# Mutating an antibody against fruit fly Gip

A phenylalanine on a loop of Gip, a putative hydroxypyruvate isomerase from Drosophila melanogaster, offered an aromatic surface within a site rich in charged residues. An antibody Fv directed at this site was mutated in rounds, each building on the best design so far, the incumbent. Everything said here about structures and binding came from computation, not measurement.

Target sequence: MALKFAANLNFLFTERATSIAERIRLAHQNGFRAVEIPYPEGETSDVVSAVKETGVVVSLVNLAFDKSDDQLRFGSTSVPGSEKLFRSQLDATIDFARQVNCGKIHLTAGLFKGGQESDYTKTYTANLKIAADSLRASKMIGVIEPINKYAVPGYYMNSYSKAAGILADVAADNIQLLADLYHLQHLHGNVSKTLEEYKALIGHFQIAQVPHRHEPDVSGELDYGFVFKALQEFGYDGWIGCEYKPKTTTVEGLGWVSKLGYTL

Starting Fv: VH: EVQLVQSGAEVKKPGSSVKVSCKASGGTFSDYAISWVRQAPGQGLEWMGIIFPYFGKADYAQKFQGRVTITADESTTTAYMELSGLTSDDTAVYYCAREYDFWSGYYSHDFDYWGQGTTVTVSS VL: EIVLTQSPDFQSVTPKEKVTITCRASQSIGSRLHWYQQKPDQPPKLLIKYASVSFSGVPSRFSGSGSGTDFTLTINGLEAEDAGTYYCHQSYSLPYTFGPGTKVDIK

Structure prediction before any mutation:
Amino acid sequence: MALKFAANLNFLFTERATSIAERIRLAHQNGFRAVEIPYPEGETSDVVSAVKETGVVVSLVNLAFDKSDDQLRFGSTSVPGSEKLFRSQLDATIDFARQVNCGKIHLTAGLFKGGQESDYTKTYTANLKIAADSLRASKMIGVIEPINKYAVPGYYMNSYSKAAGILADVAADNIQLLADLYHLQHLHGNVSKTLEEYKALIGHFQIAQVPHRHEPDVSGELDYGFVFKALQEFGYDGWIGCEYKPKTTTVEGLGWVSKLGYTL
Amino acid sequence: EVQLVQSGAEVKKPGSSVKVSCKASGGTFSDYAISWVRQAPGQGLEWMGIIFPYFGKADYAQKFQGRVTITADESTTTAYMELSGLTSDDTAVYYCAREYDFWSGYYSHDFDYWGQGTTVTVSS
Amino acid sequence: EIVLTQSPDFQSVTPKEKVTITCRASQSIGSRLHWYQQKPDQPPKLLIKYASVSFSGVPSRFSGSGSGTDFTLTINGLEAEDAGTYYCHQSYSLPYTFGPGTKVDIK
């Protein structure tokens, strides 16, 4: 069971490429068979064309979101009063995901900006139940990601125990956990035990080195040689998102793949 | 809370150079791109070039290729635009403007924040 | 390079009336078009992004529409404070380009 790596195009091939479609072509040219992308506001048809041209797999799409509102710029799913906006964003994202044959949507939570946390939890749970039904109708899954406060201050979904509790309340087998090893180390640590504890909930993985969010093989807190073997023993057969800041350039930093015993 | 503050007005002679600074505050400087846009008196907006501070890479409009250099210094959170070989046609207000933070999990190309502008006058 | 044209060059409009400004691109740019308002001696300010999405704090009388090559900015119920010059901007590809501007005056 070889591991499969996808280029996260918010992070990789960003040195000069200003469009997601161009980054898709660069990822393909450099050996990636899969990508992770944001909802490509303003360029959906160009991205569909680039996916068709290259044949890359789109392993994950981030939910469309409102960049003009400080609270909503990191998603709407948890934000009280945004339920109509969330449904519109979800519908747009599902429609796009169908066009590129993507089966996974990251349901970005949004920011806690005050008020009662219980109202956010109520909104989040209700919106995830709605999302579960819509995604199931399209044979898709949704993933939720605990994100550490140093990366996104105020992000609502900021703990694995909170995520597990919410997933239990949602009670839908197509709403799952995104385990980003970079955030996991910041939020929880004890990677082997944490992966074992949340095994039944995890539907997607992403990687970066800790603490500077660079390539897996740079000096840091995580031994990715060990972690990758753990993921193989986990039985994960999906795509692993490479969501890291190139230390120099994307291409110059790809040596970790072969050094750690893998191929793109 | 994001602010772009530019250096003061300059009067230059033909054939010289000017270097305009744009100091950013708020957010993480390396997480967004800075464009330079100029406006001659009574004229429209003209995009000159862009820098991605994290990578230190710049791209320029063809018209300015060879005369403009855009740089960034992360330690001072400051971008710079230097224009050489000045003529009276370079008399304009020079703006810096930012594109949205592309490390935050989404992607934006609109100019949401602008500097106050720097007037450069080229006269003999 | 993508050329943007705007129409009209000038508009003098009675308060409370509708203003329509068009922007045309020399090739399809999807929805990668943005609108800015510039008042005398001020930097431009973002109004509408991605053809139709209002920027934070922009009054609801401002709206945008269009895709591909043809785009429209509408001011529905012009107010005195709306006098200024309006620019479209494409972010589809480098080099970025702006339209030549439309000046709007109040009668």
């Amino acid at each position: 069971m070889a591991l499969k790596f996808a280029a996260n195009l918010n992070f990789l091939f960003t040195e000069r490429a200003t469009s997601i479609a161009e980054r898709i072509r660069l990822a393909h040219q450099n050996g990636f068979r899969a990508v992770e992308i944001p909802y490509p506001e303003g360029e959906t048809s160009d991205v569909v064309s680039a996916v068709k041209e290259t044949g890359v797999v789109v392993s994950l799409v981030n939910l469309a979101f409102d960049k003009s509102d400080d609270q909503l710029r990191f998603g709407s799913t948890s934000v009280p009063g945004s339920e109509k906006l969330f449904r519109s964003q979800l519908d747009a994202t599902i429609d796009f995901a169908r066009q590129v044959n993507c089966g996974k949507i990251h349901l970005t939570a949004g920011l806690f900006k005050g008020g009662q946390e219980s109202d956010y939890t109520k909104t989040y749970t209700a919106n995830l139940k709605i999302a579960a039904d819509s995604l199931r109708a399209s044979k898709m899954i949704g993933v939720i990601e605990p994100i550490n406060k140093y990366a996104v201050p105020g992000y609502y979904m900021n703990s694995y125990s909170k995520a597990a509790g919410i997933l239990a309340d949602v009670a839908a087998d197509n709403i799952q956990l995104l385990a980003d090893l970079y955030h996991l180390q910041h939020l929880h640590g004890n990677v082997s035990k944490t992966l074992e504890e949340y095994k039944a909930l995890i539907g997607h993985f992403q990687i970066a080195q800790v603490p500077h969010r660079h390539e897996p093989d740079v000096s840091g807190e995580l031994d990715y040689g060990f972690v990758f073997k753990a993921l193989q023993e986990f039985g994960y057969d999906g795509w692993i998102g490479c969501e890291y800041k190139p230390k120099t350039t994307t291409v110059e930093g790809l040596g970790w793949v072969s050094k750690l015993g893998y191929t793109l | 809370e994001v602010q772009l503050v530019q250096s003061g007005a300059e009067v230059k002679k033909p054939g010289s150079s000017v270097k305009v600074s744009c100091k950013a505050s708020g957010g993480t400087f390396s997480d967004y791109a800075i464009s330079w846009v100029r406006q001659a008196p009574g004229q429209g907006l003209e995009w000159m070039g862009i820098i991605f501070p994290y990578f230190g890479k710049a791209d320029y409009a063809q018209k300015f290729q060879g005369r403009v250099t855009i740089t960034a210094d992360e330690s001072t959170t400051t971008a710079y635009m230097e224009l050489s070989g000045l003529t009276s046609d370079d008399t304009a207000v020079y703006y810096c403007a930012r594109e949205y933070d592309f490390w935050s999990g989404y992607y934006s190309h609109d100019f949401d924040y602008w500097g106050q502008g720097t007037t450069v006058t080229v006269s003999s | 390079e993508i050329v943007l044209t705007q129409s009209p060059d000038f508009q003098s409009v009675t308060p409370k009336e509708k203003v329509t400004i068009t922007c045309r691109a020399s090739q399809s740019i999807g929805s990668r078009l943005h609108w800015y308002q510039q008042k005398p001696d001020q930097p431009p300010k973002l109004l509408i992004k991605y053809a139709s999405v209002s920027f934070s704090g922009v009054p609801s009388r401002f709206s945008g529409s269009g895709s591909g090559t043809d785009f429209t900015l509408t001011i529905n119920g012009l107010e005195a404070e709306d006098a200024g010059t309006y620019y479209c901007h494409q972010s589809y590809s480098l080099p970025y380009t702006f339209g030549p501007g439309t000046k709007v005056d109040i009668k």

Numbering ran sequentially along each chain. Antibody residues are marked VH or VL, and all others belong to the target. Initially, VH Trp103 lay against that phenylalanine, Phe11, while VL reached toward Glu41, Glu43 and Asp46.

Round 1. VH Y54H was paired with VL Y50H. VH Tyr54, in CDR-H2, had hydrogen-bonded to the backbone of Pro246, and VL Tyr50, in CDR-L2, had rested on Glu41. The predicted effect was strongly negative, and the antibody could not be placed reliably. A shorter histidine may have missed the backbone bond, but neither mutation could be blamed alone.

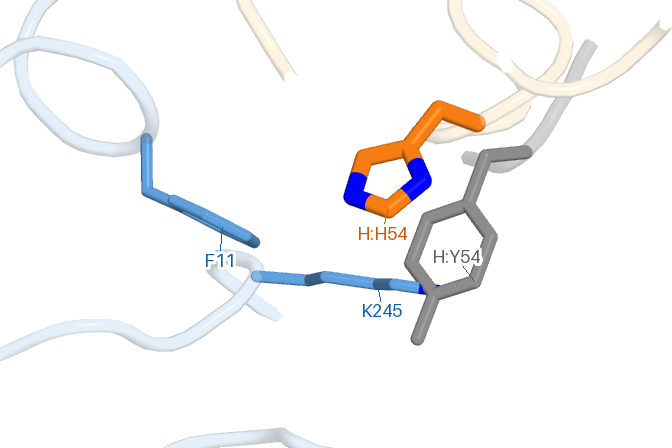
VH Y54H near target Phe11 and Lys245, with the old binder overlaid on the new pose, the old side chain gray, the new one orange and target residues blue. Throughout, dashed lines are the polar contacts of just the one model drawn; the text goes by what most predictions agree on, which may be fewer bonds.

Round 2. VL Y50H, beside Glu41, now came with VH D31P, which replaced a CDR-H1 aspartate salt-bridged to Lys245. The pair was predicted to impair binding severely. No dependable pose emerged. Proline removes the charge and constrains the backbone, either of which could have contributed.

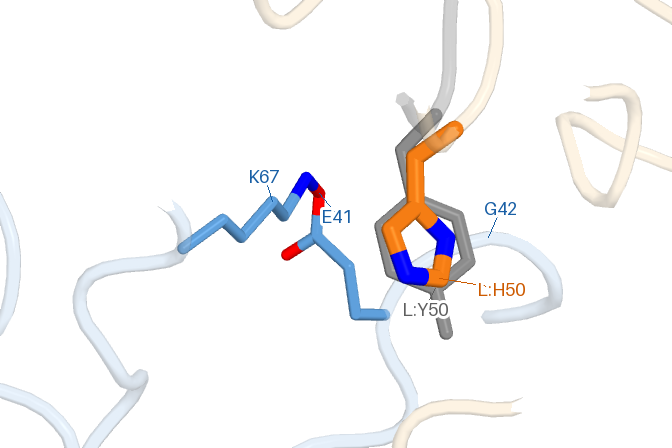
VL Y50H with target Glu41, Gly42 and Lys67.

Round 3. VL Y50R alone exchanged the ring lying on Glu41 for arginine. Its predicted effect was sharply negative, leaving the binding mode uncertain. Despite the complementary charge, a long, flexible side chain was perhaps a poor substitute for a flat ring.

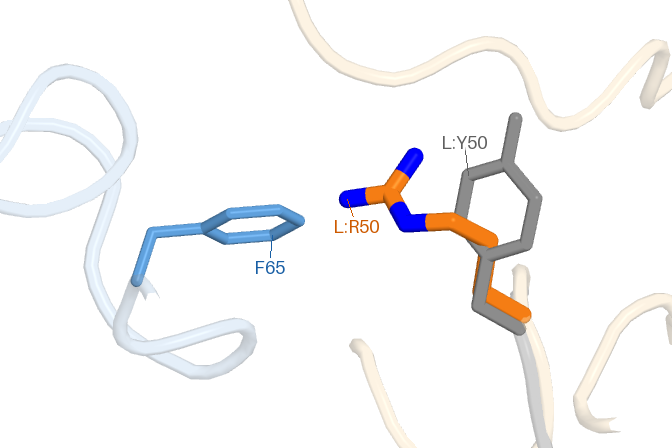
VL Y50R near target Phe65, with the old binder overlaid on the new pose.

Round 4. VH K57T shortened a CDR-H2 lysine that had only grazed Glu15. It was predicted to improve binding, and this variant became the incumbent. The threonine hydrogen-bonded to the Glu15 backbone, the VH Ala58 backbone bonded to Arg16, and VH Arg98 no longer sat near the like-charged Arg73. A short polar side chain probably let the two loops meet more closely.

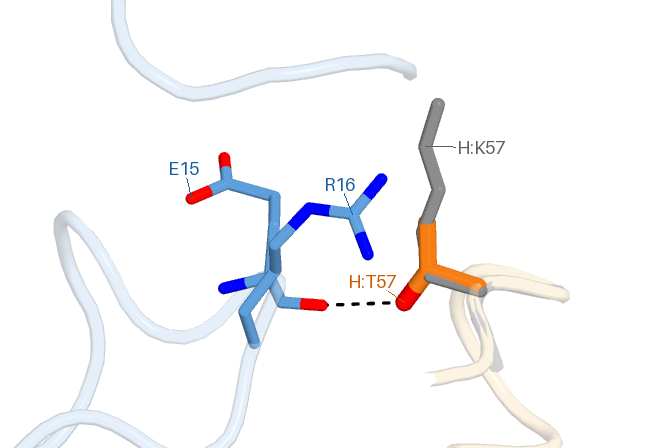
VH K57T with target Glu15 and Arg16.

Round 5. VH F52A and VL F55N removed two rings, the first packed against Arg16 and Ala17, the second just brushing Ser68. The predicted effect was negative. The pose shifted, with VH Ala52 scarcely reaching Glu15, VL Asn55 making no stable contact and VH Ala58 losing its bond to Arg16. Lost bulk in CDR-H2 was a plausible cause, though the VL mutation may have shared the blame.

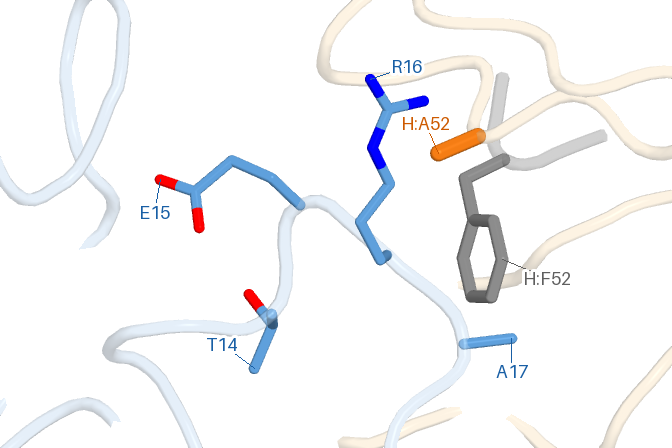
VH F52A with target Thr14, Glu15, Arg16 and Ala17.

Round 6. VH I50H changed a CDR-H2 residue with no consistent target contact, while VH W103L replaced the CDR-H3 tryptophan on Phe11 and Lys245. Together they were predicted to impair binding greatly, and no trustworthy pose remained. Leucine may have been too small to cover the same surface, although its effect was not isolated.

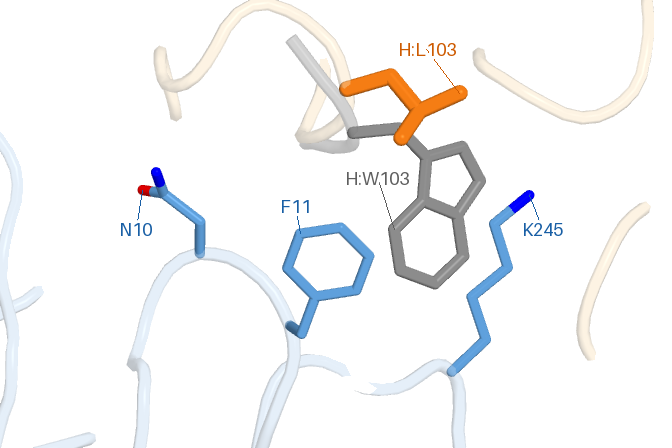
VH W103L with target Asn10, Phe11 and Lys245.

Round 7. VH I50F enlarged the same unengaged isoleucine, and VL R32T replaced a CDR-L1 arginine that touched Gly42 and salt-bridged to Glu43. The predicted effect was strongly negative. VH Phe50 reached Thr18, but VH Phe52 lost Arg16 and Ala17, and VL Thr32 kept only Gly42. Both the missing salt bridge and the disturbed CDR-H2 packing could have mattered.

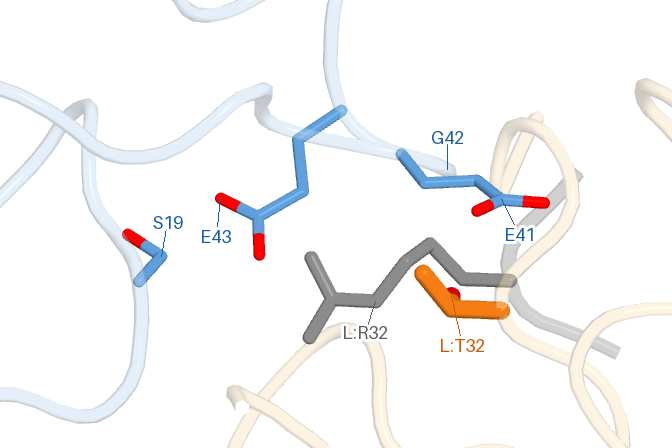
VL R32T with target Ser19, Glu41, Gly42 and Glu43.

Round 8. VH I50Y and VL V53Q altered two residues that lacked lasting contact with the target. The predicted effect was positive, and both joined the incumbent. VH Tyr50 packed against Ala17 and hydrogen-bonded to its backbone, while VH Phe52 gave up Arg16 and Ala17. VL Gln53 lightly touched Glu41 and Lys67, and the VL Ser54 backbone bonded to Ser68. The added hydrogen bonds probably helped, but the credit belonged to the pair.

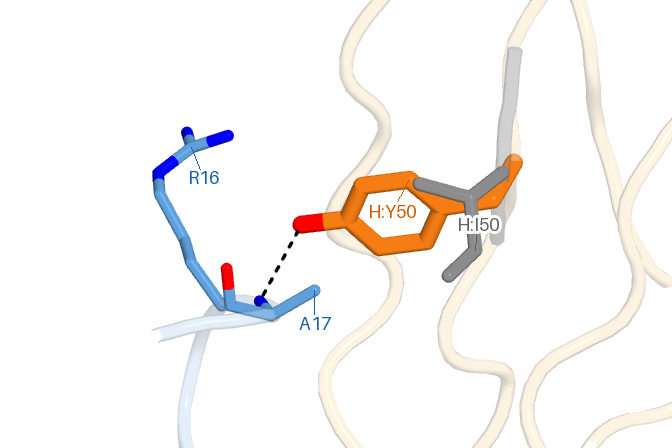
VH I50Y with target Arg16 and Ala17.

Round 9. VL R32Y, on its own, replaced the arginine that lay on Gly42 and paired with Glu43. It was predicted to impair binding severely, with no reliable placement of the antibody. Neither tyrosine nor the earlier threonine could form a salt bridge, suggesting that this acidic patch favored a positive partner.

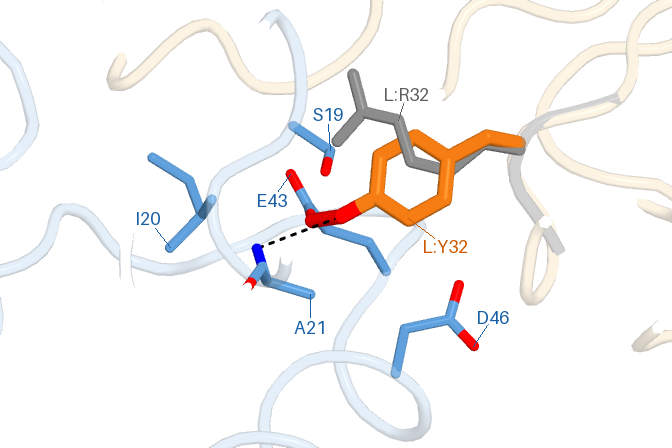
VL R32Y near target Ser19, Ile20, Ala21, Glu43 and Asp46, with the old binder overlaid on the new pose.

Round 10. VH F52L swapped out a ring that by now only skimmed Thr14 and Glu15. The predicted effect was neutral, so the incumbent stayed. Leucine packed against Arg16, but VH Thr57 lost its packing there and VH Asp31 lost its salt bridge to Lys245. Gains and losses may have cancelled.

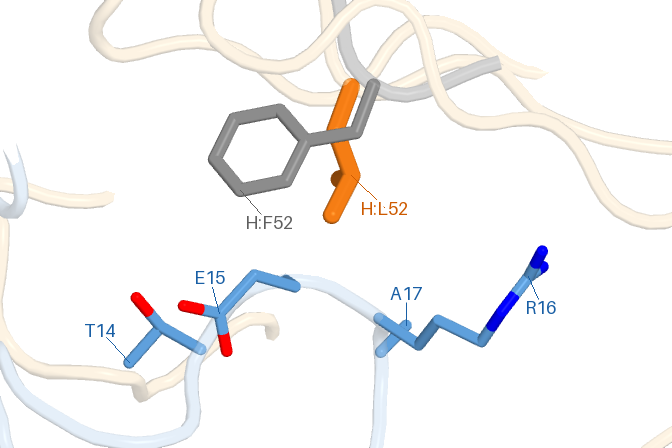
VH F52L with target Thr14, Glu15, Arg16 and Ala17.

Round 11. VH F52I replaced the same loosely engaged ring with isoleucine. This mutation was predicted to improve binding and was carried forward. Isoleucine also met Arg16, with the same two losses, while VH Tyr100 left Arg73 and hydrogen-bonded to Arg23. Branching nearer the backbone may have seated the loop better, though the local contacts did not explain the advantage over leucine.

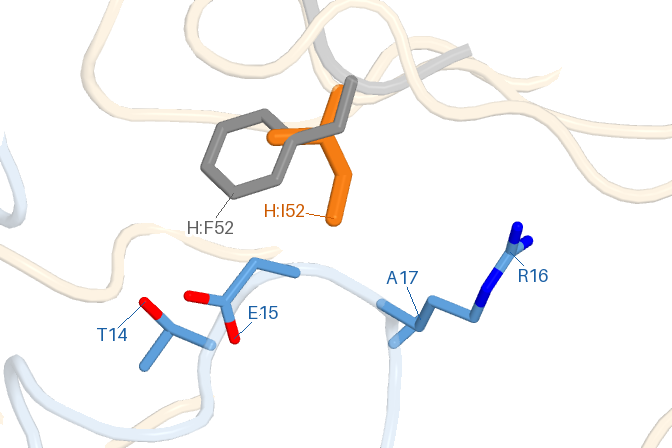
VH F52I with target Thr14, Glu15, Arg16 and Ala17.

Round 12. VL S54L enlarged a CDR-L2 serine in marginal contact with Ser68. Predicted binding was essentially unchanged, and the mutation was not kept. Leucine bonded to Ser68 through its backbone, which suggested that the side chain mattered little.

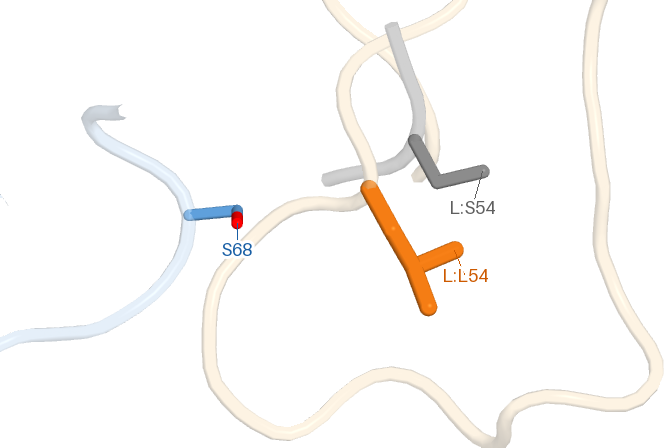
VL S54L with target Ser68.

Round 13. VL Y50H returned alone, replacing the tyrosine on Glu41 and Gly42. The predicted effect was negligible, and the incumbent held. The pose shifted, but histidine still lay against Glu41, so a smaller ring apparently sufficed. This cast suspicion on the VH mutations of rounds 1 and 2, although the surrounding design had since changed.

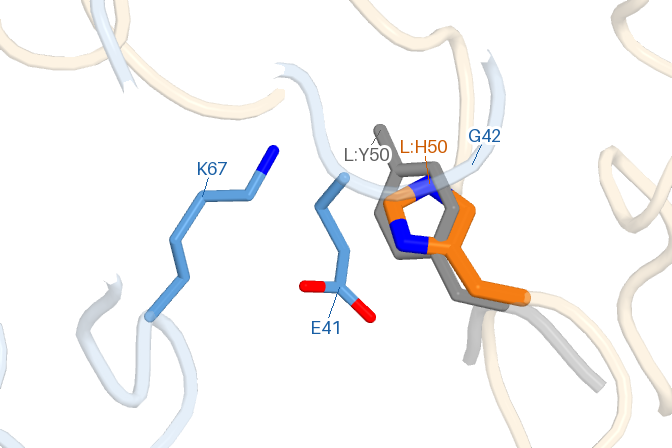
VL Y50H with target Glu41, Gly42 and Lys67.

Round 14. VH A58W replaced the alanine whose backbone bonded to Arg16. It was predicted to impair binding greatly. The pose moved, the tryptophan found no stable partner, VH Tyr50 lost Ala17 and VH Ile52 lost Arg16. The bulky ring probably prevented the close approach of CDR-H2.

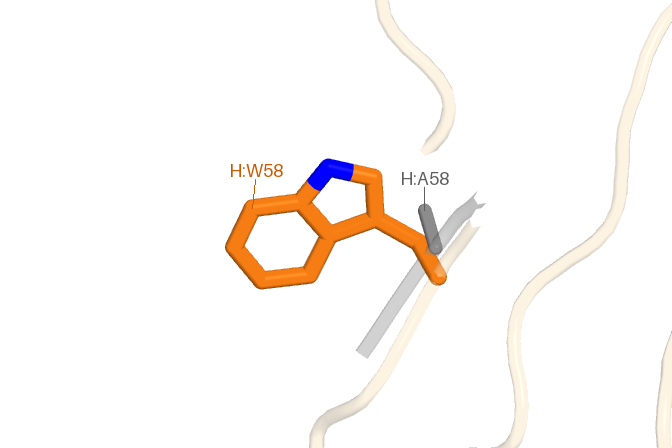
VH A58W, with the old binder overlaid on the new pose and no target residue near enough to draw.

The best design came from round 11 and carried VH I50Y, F52I and K57T with VL V53Q. It was predicted to bind far better than the start, through a confidently modelled interface.

Final Fv: VH: EVQLVQSGAEVKKPGSSVKVSCKASGGTFSDYAISWVRQAPGQGLEWMGYIIPYFGTADYAQKFQGRVTITADESTTTAYMELSGLTSDDTAVYYCAREYDFWSGYYSHDFDYWGQGTTVTVSS VL: EIVLTQSPDFQSVTPKEKVTITCRASQSIGSRLHWYQQKPDQPPKLLIKYASQSFSGVPSRFSGSGSGTDFTLTINGLEAEDAGTYYCHQSYSLPYTFGPGTKVDIK

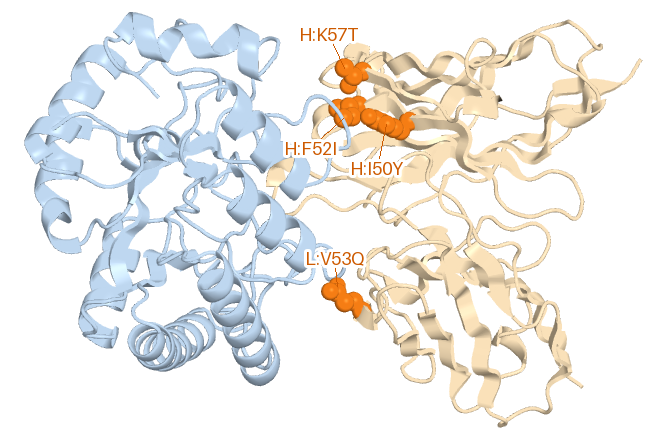
The final complex, with the target pale blue, the binder pale orange and side chains that differ from the start as orange spheres.

The predictions favored a CDR-H2 fitted closely to the target loop from Thr14 to Ala17. That meant tyrosine at VH 50 and threonine at VH 57 to hydrogen-bond with the target backbone, isoleucine at VH 52 against Arg16, and a small residue at VH 58. VH Asp59 added a salt bridge to Arg16.

Elsewhere, they favored arginine at VL 32 opposite Glu43 and a ring at VL 50 against Glu41. VH Trp103 on Phe11 and VH Tyr54 at Pro246 also looked worth keeping, though both were changed only in paired mutations. The clearest things to avoid were great bulk at VH 58, arginine at VL 50 and loss of the positive charge at VL 32.